Engineer: The target is a thioredoxin family protein from unclassified Pseudomonadota, possibly one domain of it: MSFSYSMPTVTLILYTRKDCHLCEDMHYQLQELQRDYRFEIDLRDVDAHPDWTSAYSDKVPLLLAGSDEICRYFLDLEALKEHVLS

The starting nanobody, numbered sequentially rather than by an antibody scheme, is: QVQLQESGGGLVQAGGSLRLSCAASGSISSILSVGWYRQAPGKQRELLASIIFDGITRYADSVKDRFTISRDNAKNTVYLQINSLKPEDTAVYYCNSATLTRSGGMEYYWGQGTQVTVSS

Here is the predicted structure of the unmutated complex.
Amino acid sequence: MSFSYSMPTVTLILYTRKDCHLCEDMHYQLQELQRDYRFEIDLRDVDAHPDWTSAYSDKVPLLLAGSDEICRYFLDLEALKEHVLS
Amino acid sequence: QVQLQESGGGLVQAGGSLRLSCAASGSISSILSVGWYRQAPGKQRELLASIIFDGITRYADSVKDRFTISRDNAKNTVYLQINSLKPEDTAVYYCNSATLTRSGGMEYYWGQGTQVTVSS
Repeated sequence: MSFSYSMPTVTLILYTRKDCHLCEDMHYQLQELQRDYRFEIDLRDVDAHPDWTSAYSDKVPLLLAGSDEICRYFLDLEALKEHVLS
Repeated sequence: QVQLQESGGGLVQAGGSLRLSCAASGSISSILSVGWYRQAPGKQRELLASIIFDGITRYADSVKDRFTISRDNAKNTVYLQINSLKPEDTAVYYCNSATLTRSGGMEYYWGQGTQVTVSS
């Protein structure tokens, strides 16, 4: 089914690292949730940019909406819904 | 700090099974999750399964009908049961822990790996 209306799509930032199974788990969970909720995932490797490494290297996986932290390490479905259902 | 040691690999005929073990020592109460990976020659390491301390498990689609991850808290050991083995399952298998640091961050520790070789 295709809808013709335009709604702003929320982009969530997911900070990850190579060899991080919690990161892979959260990314997979978010991809499954995209079937039911409309959002985009901006997947970032914290080691690709010095500013990200400095800020986030021991906090991955870290899920943000803009400047708001949704959750880290494990997915918080209620917090996610608050950011993507508005 | 955490030390992980894999065991249980070996040579097995196609169709066979192995049970891999990941024994943890050190600051084991800080381990929040354990994952199993494998790496075949010339390929990237791939995540197969994970288990968090509340018991929730996850599997890669490619193995979810053949592999089972489980935990024995009394032995501080996480297992990977690998069934219906195929030659393409030949790889070094590694376990990896997600471990909470004293500062509230997260560090990931690797074992040394255990070789699984599947012959036809």

How does it sit?

Analyst: All structures and binding effects here are computed and would need experiments to confirm them. The nanobody surrounds the target's helical His21, which hydrogen-bonds with binder Ser33, Tyr37 and Asn96. Binder Ser50 and Arg58 engage target Asp25, while Leu32 and Ile52 cover the target's loop residue Phe74. CDR3 reaches across target Cys20, Leu22 and Tyr73.

Engineer: What does arginine in place of Ser50, in CDR2, do?

Analyst: The modelled interaction gets weaker. Serine rests against target His21 and hydrogen-bonds to Asp25. Arginine could pair with that acid but may be too long here; its placement is uncertain.

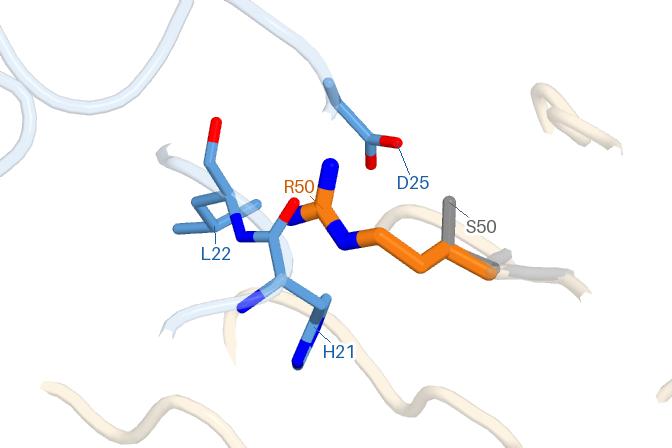
Arginine replacing Ser50, overlaid on the earlier pose near target His21, Leu22 and Asp25, with the old side chain gray, the new orange and the target blue. These views use one predicted model apiece and draw its polar contacts as dashes; the description keeps to bonds found in a majority of the models.

Engineer: And isoleucine in place of Val34, in CDR1, with glycine in place of Asn96, in CDR3?

Analyst: Together they weaken the modelled interaction. Val34 only grazes target His21, whereas Asn96 hydrogen-bonds to it through a side chain that glycine lacks. That loss could matter, but the pose is unreliable and the edits cannot be separated.

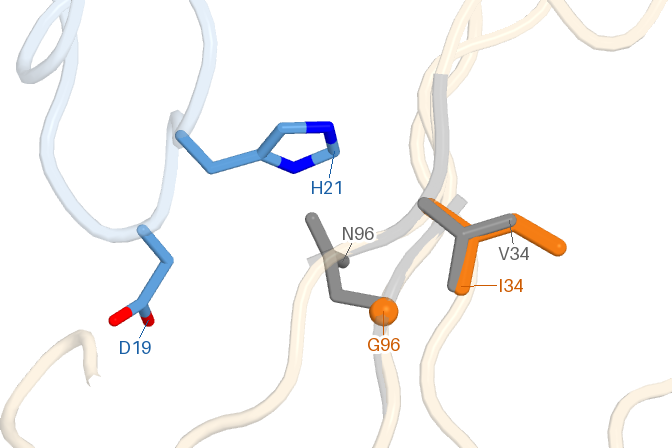
Isoleucine replacing Val34 and glycine replacing Asn96, overlaid on the earlier pose near target Asp19 and His21.

Engineer: What about asparagine in place of Gly35, in CDR1?

Analyst: The predicted interaction is weaker. Glycine just brushes target His21, so a side chain might crowd it, though no dependable pose shows this.

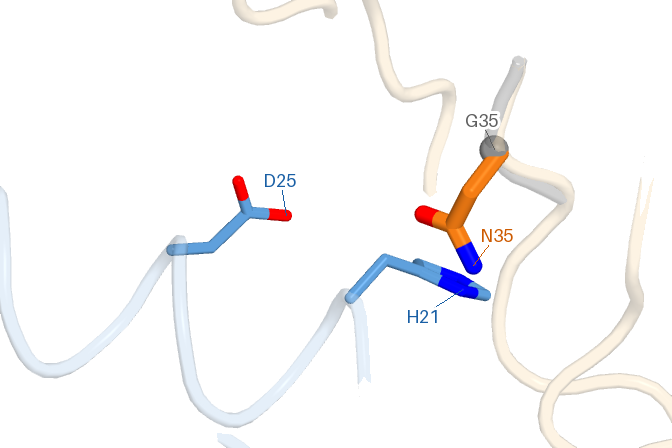
Asparagine replacing Gly35, overlaid on the earlier pose near target His21 and Asp25.

Engineer: How does CDR3 take leucine in place of Gly105 and asparagine in place of Tyr108?

Analyst: This design has a weaker modelled interaction. Gly105 skims target Asp58 and Tyr73, while Tyr108 lies against Cys20 and His21. Stiffening the loop or removing the ring could be responsible; the new contacts are unresolved.

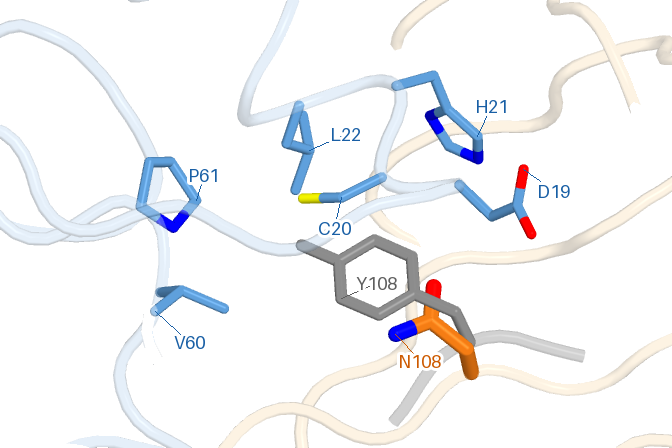
Asparagine replacing Tyr108 near target Asp19, Cys20, His21 and Leu22.

Engineer: And valine in place of Tyr108, alone?

Analyst: The modelled interaction weakens, and the pose is uncertain. Valine is hydrophobic but short, so covering target Cys20 and His21 may take a broad ring.

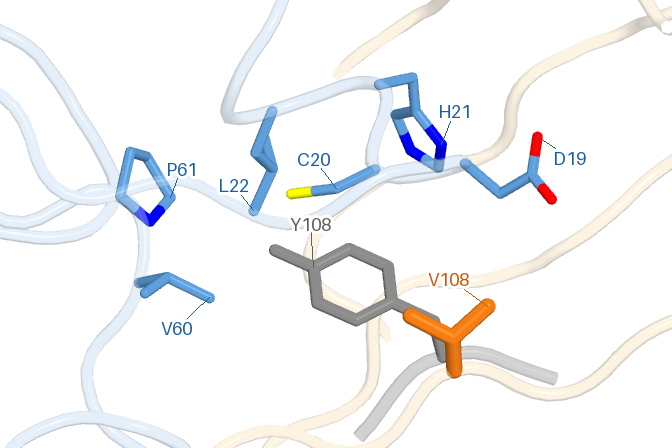
Valine replacing Tyr108 near target Cys20, His21, Leu22 and Val60.

Engineer: What follows from arginine in place of Ser33, in CDR1?

Analyst: A weaker predicted interaction. Serine hydrogen-bonds to target His21 and nestles against Leu22. Arginine probably overfills that space, although it cannot be placed reliably.

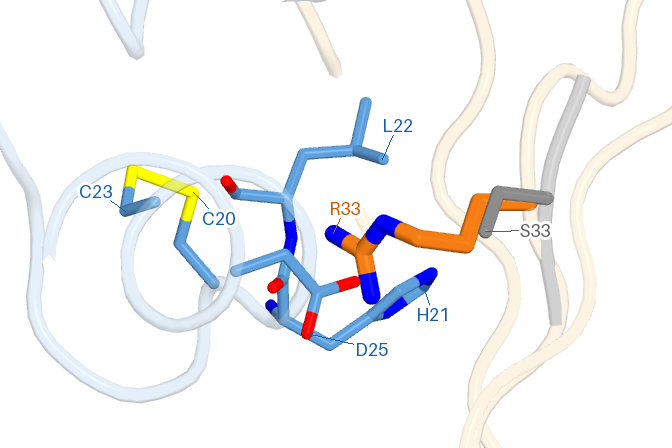
Arginine replacing Ser33, overlaid on the earlier pose near target His21, Leu22 and Asp25.

Engineer: How about phenylalanine in place of Ile52, in CDR2, with serine in place of Thr101, in CDR3?

Analyst: The pair makes the modelled interaction weaker. Ile52 leans on target Phe74, while Thr101 has no lasting contact. A rigid ring may fit poorly, but with paired edits and an unsettled pose, the cause stays open.

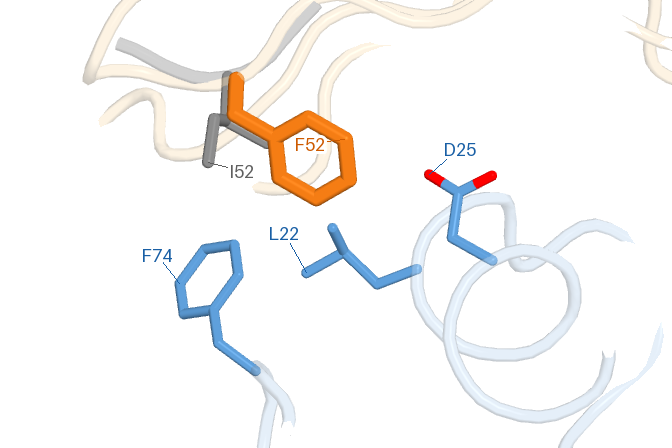
Phenylalanine replacing Ile52, overlaid on the earlier pose near target Leu22, Asp25 and Phe74.

Engineer: And arginine in place of Ile52?

Analyst: The modelled interaction gets stronger, making this the current lead. Arginine keeps the contact with target Phe74, and binder Tyr108 now also reaches Leu22. Its flexible chain and positive charge may suit the aromatic face of Phe74.

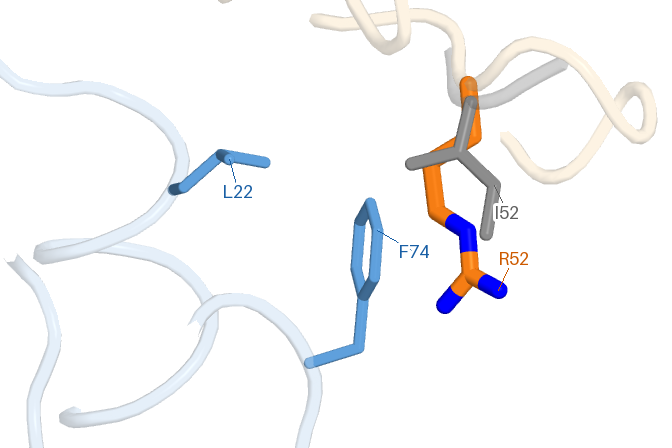
Arginine replacing Ile52 near target Leu22 and Phe74.

Engineer: What happens with histidine in place of Arg58, in CDR2, and lysine in place of Leu100, in CDR3?

Analyst: Against the current lead, the modelled interaction weakens. Histidine still touches target Asp25 and Tyr28 but lacks arginine's salt bridge, and lysine drops leucine's faint contact with Tyr73. Binder Ser33 loses packing against target His21, while Tyr108 loses Leu22 and a hydrogen bond to the Val60 backbone. Either edit could be responsible.

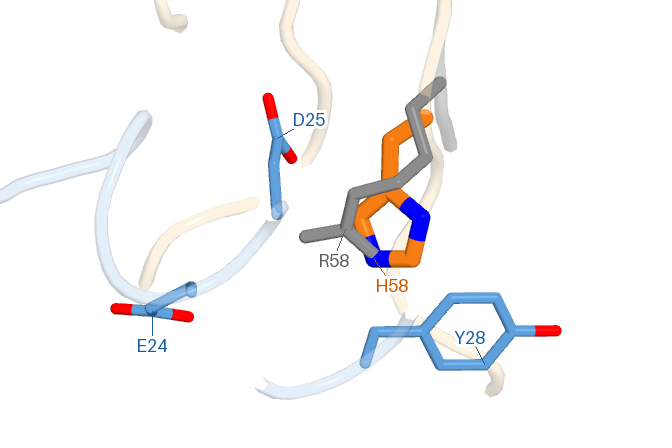
Histidine replacing Arg58 near target Glu24, Asp25 and Tyr28.

Engineer: What about aspartate in place of Asn96 and phenylalanine in place of Tyr108?

Analyst: The modelled interaction gets much stronger, and both edits join Arg52 in the current lead. Aspartate keeps the hydrogen bond to target His21, which its charge may reinforce. Phenylalanine gives up the bond to target Val60 but still covers Cys20, His21 and Leu22, suggesting the ring matters more than the hydroxyl. Binder Arg45 also meets target Asp19. Neither edit can take the credit alone.

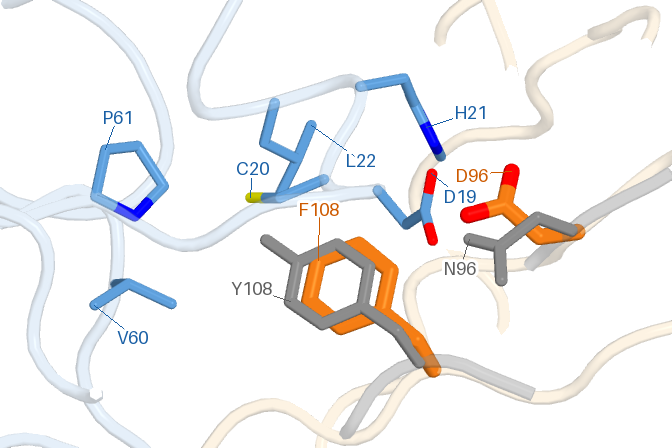
Aspartate replacing Asn96 and phenylalanine replacing Tyr108 near target Cys20, His21, Leu22 and Val60.

Engineer: And leucine in place of Phe53, in CDR2?

Analyst: The predicted interaction becomes much weaker. A glancing contact with target Phe74 disappears, although binder Arg45 gains a salt bridge to Asp19 and Leu100 settles against Tyr73. These contacts do not explain so large a drop.

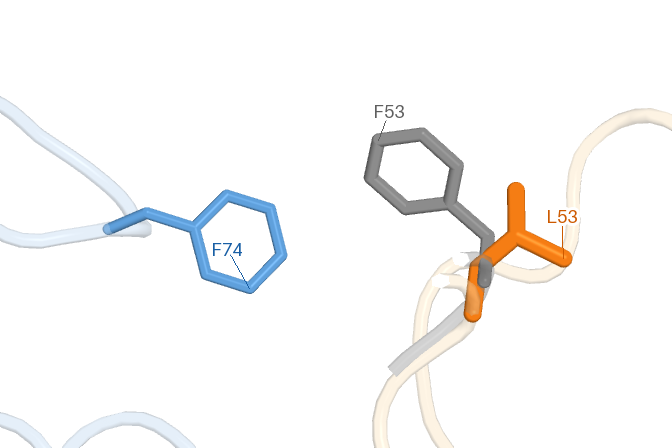
Leucine replacing Phe53 near target Phe74.

Engineer: What does serine in place of Gly35 do?

Analyst: It greatly weakens the modelled interaction and leaves the pose in doubt. As with asparagine, the inference is that there is little room for a side chain beside target His21.

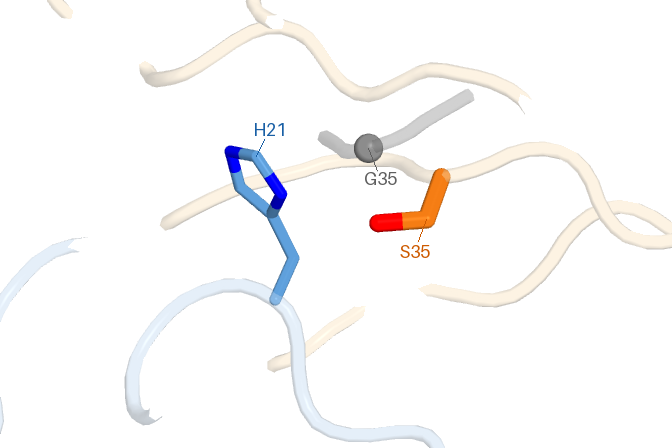
Serine replacing Gly35 near target His21.

Engineer: How does glutamine in place of Arg58 fare?

Analyst: The modelled interaction strengthens, so this becomes the current lead. Here arginine lies against target Asp25, Tyr28 and Gln29. Glutamine leaves Tyr28 but hydrogen-bonds to Gln29 and to Asp25's side chain and backbone; its amide, both donor and acceptor, seems suited to this polar helix face.

Elsewhere, binder Asp61 hydrogen-bonds to target Tyr28, Asp96 presses against His21, and Arg45 forms a salt bridge with Asp19. Some packing is lost, by binder Tyr37 and Arg45 against Asp19 and by Ser50 against His21.

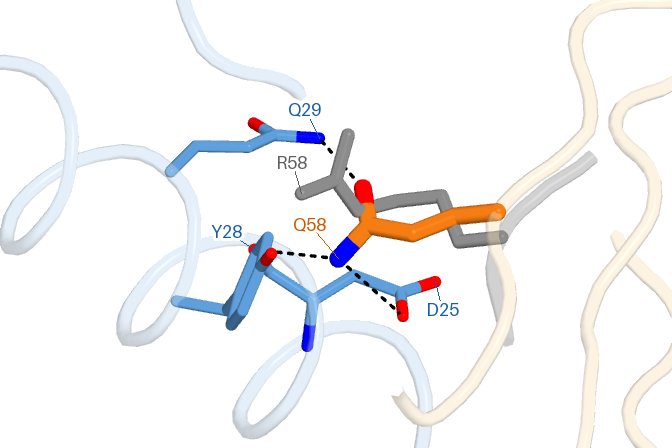
Glutamine replacing Arg58 near target Asp25, Tyr28 and Gln29.

Engineer: And asparagine in place of Ser97, in CDR3?

Analyst: The modelled interaction comes out weaker. Serine's marginal contact with target His21 vanishes, which hardly explains the result.

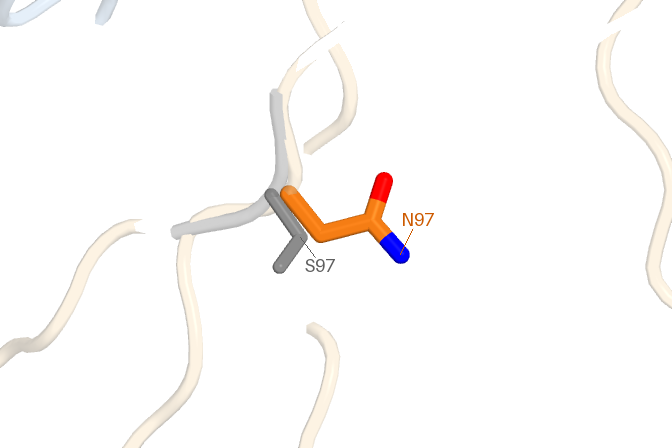
Asparagine replacing binder Ser97.

Engineer: What about tyrosine in place of Ser50?

Analyst: The modelled interaction is far weaker. Tyrosine keeps the hydrogen bond to target Asp25 and packs against both it and His21. However, binder Gln58 loses its hydrogen bonds to Asp25, and Tyr37 trades packing against His21 for a hydrogen bond to it and contact with Asp19. Bulk here seems to disturb the neighbours, which would also fit the arginine result.

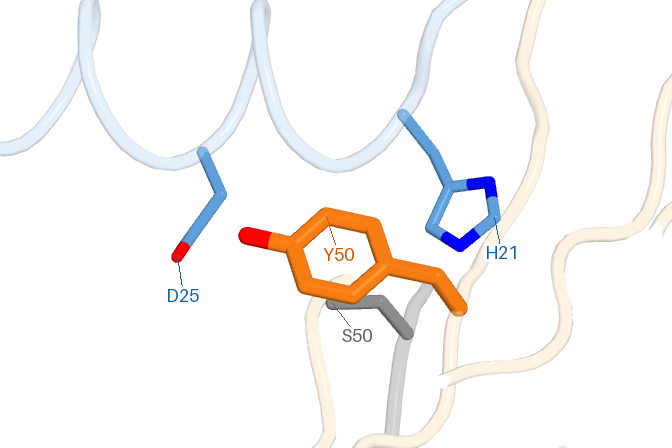
Tyrosine replacing Ser50 near target His21 and Asp25.

Engineer: And isoleucine in place of Leu32, in CDR1?

Analyst: The modelled interaction is essentially unchanged, so the current lead stays. Both similarly sized hydrophobic residues rest against target Phe74. Added contacts, from binder Phe53 to Phe74 and Leu100 to Tyr73, bring no clear benefit.

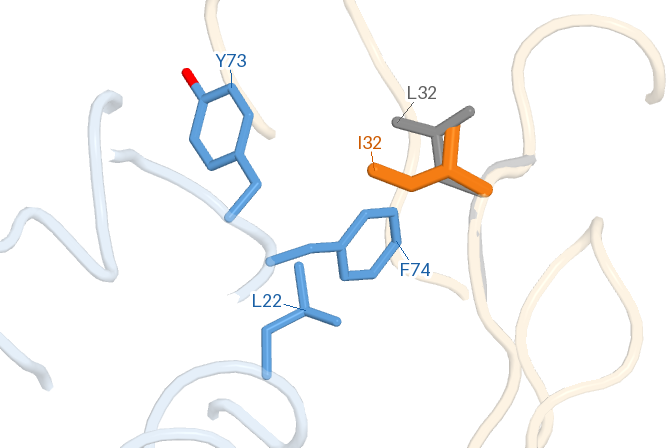
Isoleucine replacing Leu32 near target Leu22, Tyr73 and Phe74.

Engineer: Which design is best overall?

Analyst: The one carrying Arg52, Gln58, Asp96 and Phe108, whose interface is confidently modelled and whose predicted interaction is far stronger than at the start: QVQLQESGGGLVQAGGSLRLSCAASGSISSILSVGWYRQAPGKQRELLASIRFDGITQYADSVKDRFTISRDNAKNTVYLQINSLKPEDTAVYYCDSATLTRSGGMEFYWGQGTQVTVSS

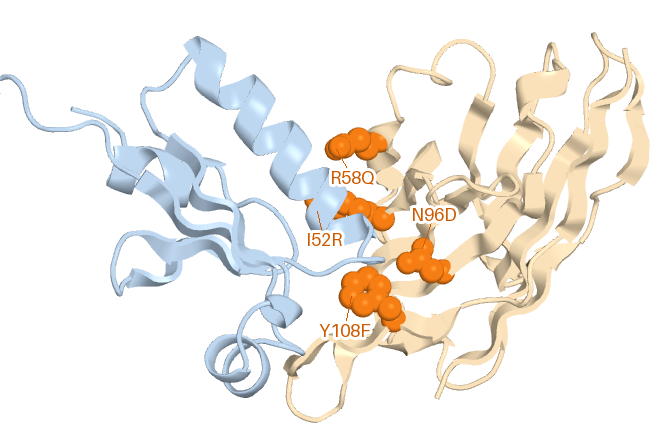
The final complex, with the target pale blue, the binder pale orange and side chains that differ from the start as orange spheres.

Engineer: What does this target want from a binder?

Analyst: The predictions favor enclosing target His21 with hydrogen-bonding partners, binder Ser33, Tyr37 and Asp96, plus an aromatic ring at 108 that also covers Cys20 and Leu22. The evidence for Asp96 and Phe108 comes as a pair.

On the target's helix, they favor neutral polar partners, binder Ser50 for Asp25 and Gln58 for Asp25 and Gln29. Target Phe74 suits leucine or isoleucine at binder position 32 and arginine at 52. Around these, binder Arg45 pairs with target Asp19, and CDR3 holds Asp58 and Tyr73 through backbone hydrogen bonds.

The predictions disfavor bulk at binder positions 33 and 50, side chains at 35, loss of the rings at 53 and 108, and asparagine at 97. Near His21, they favor small residues that leave the neighbouring hydrogen bonds intact.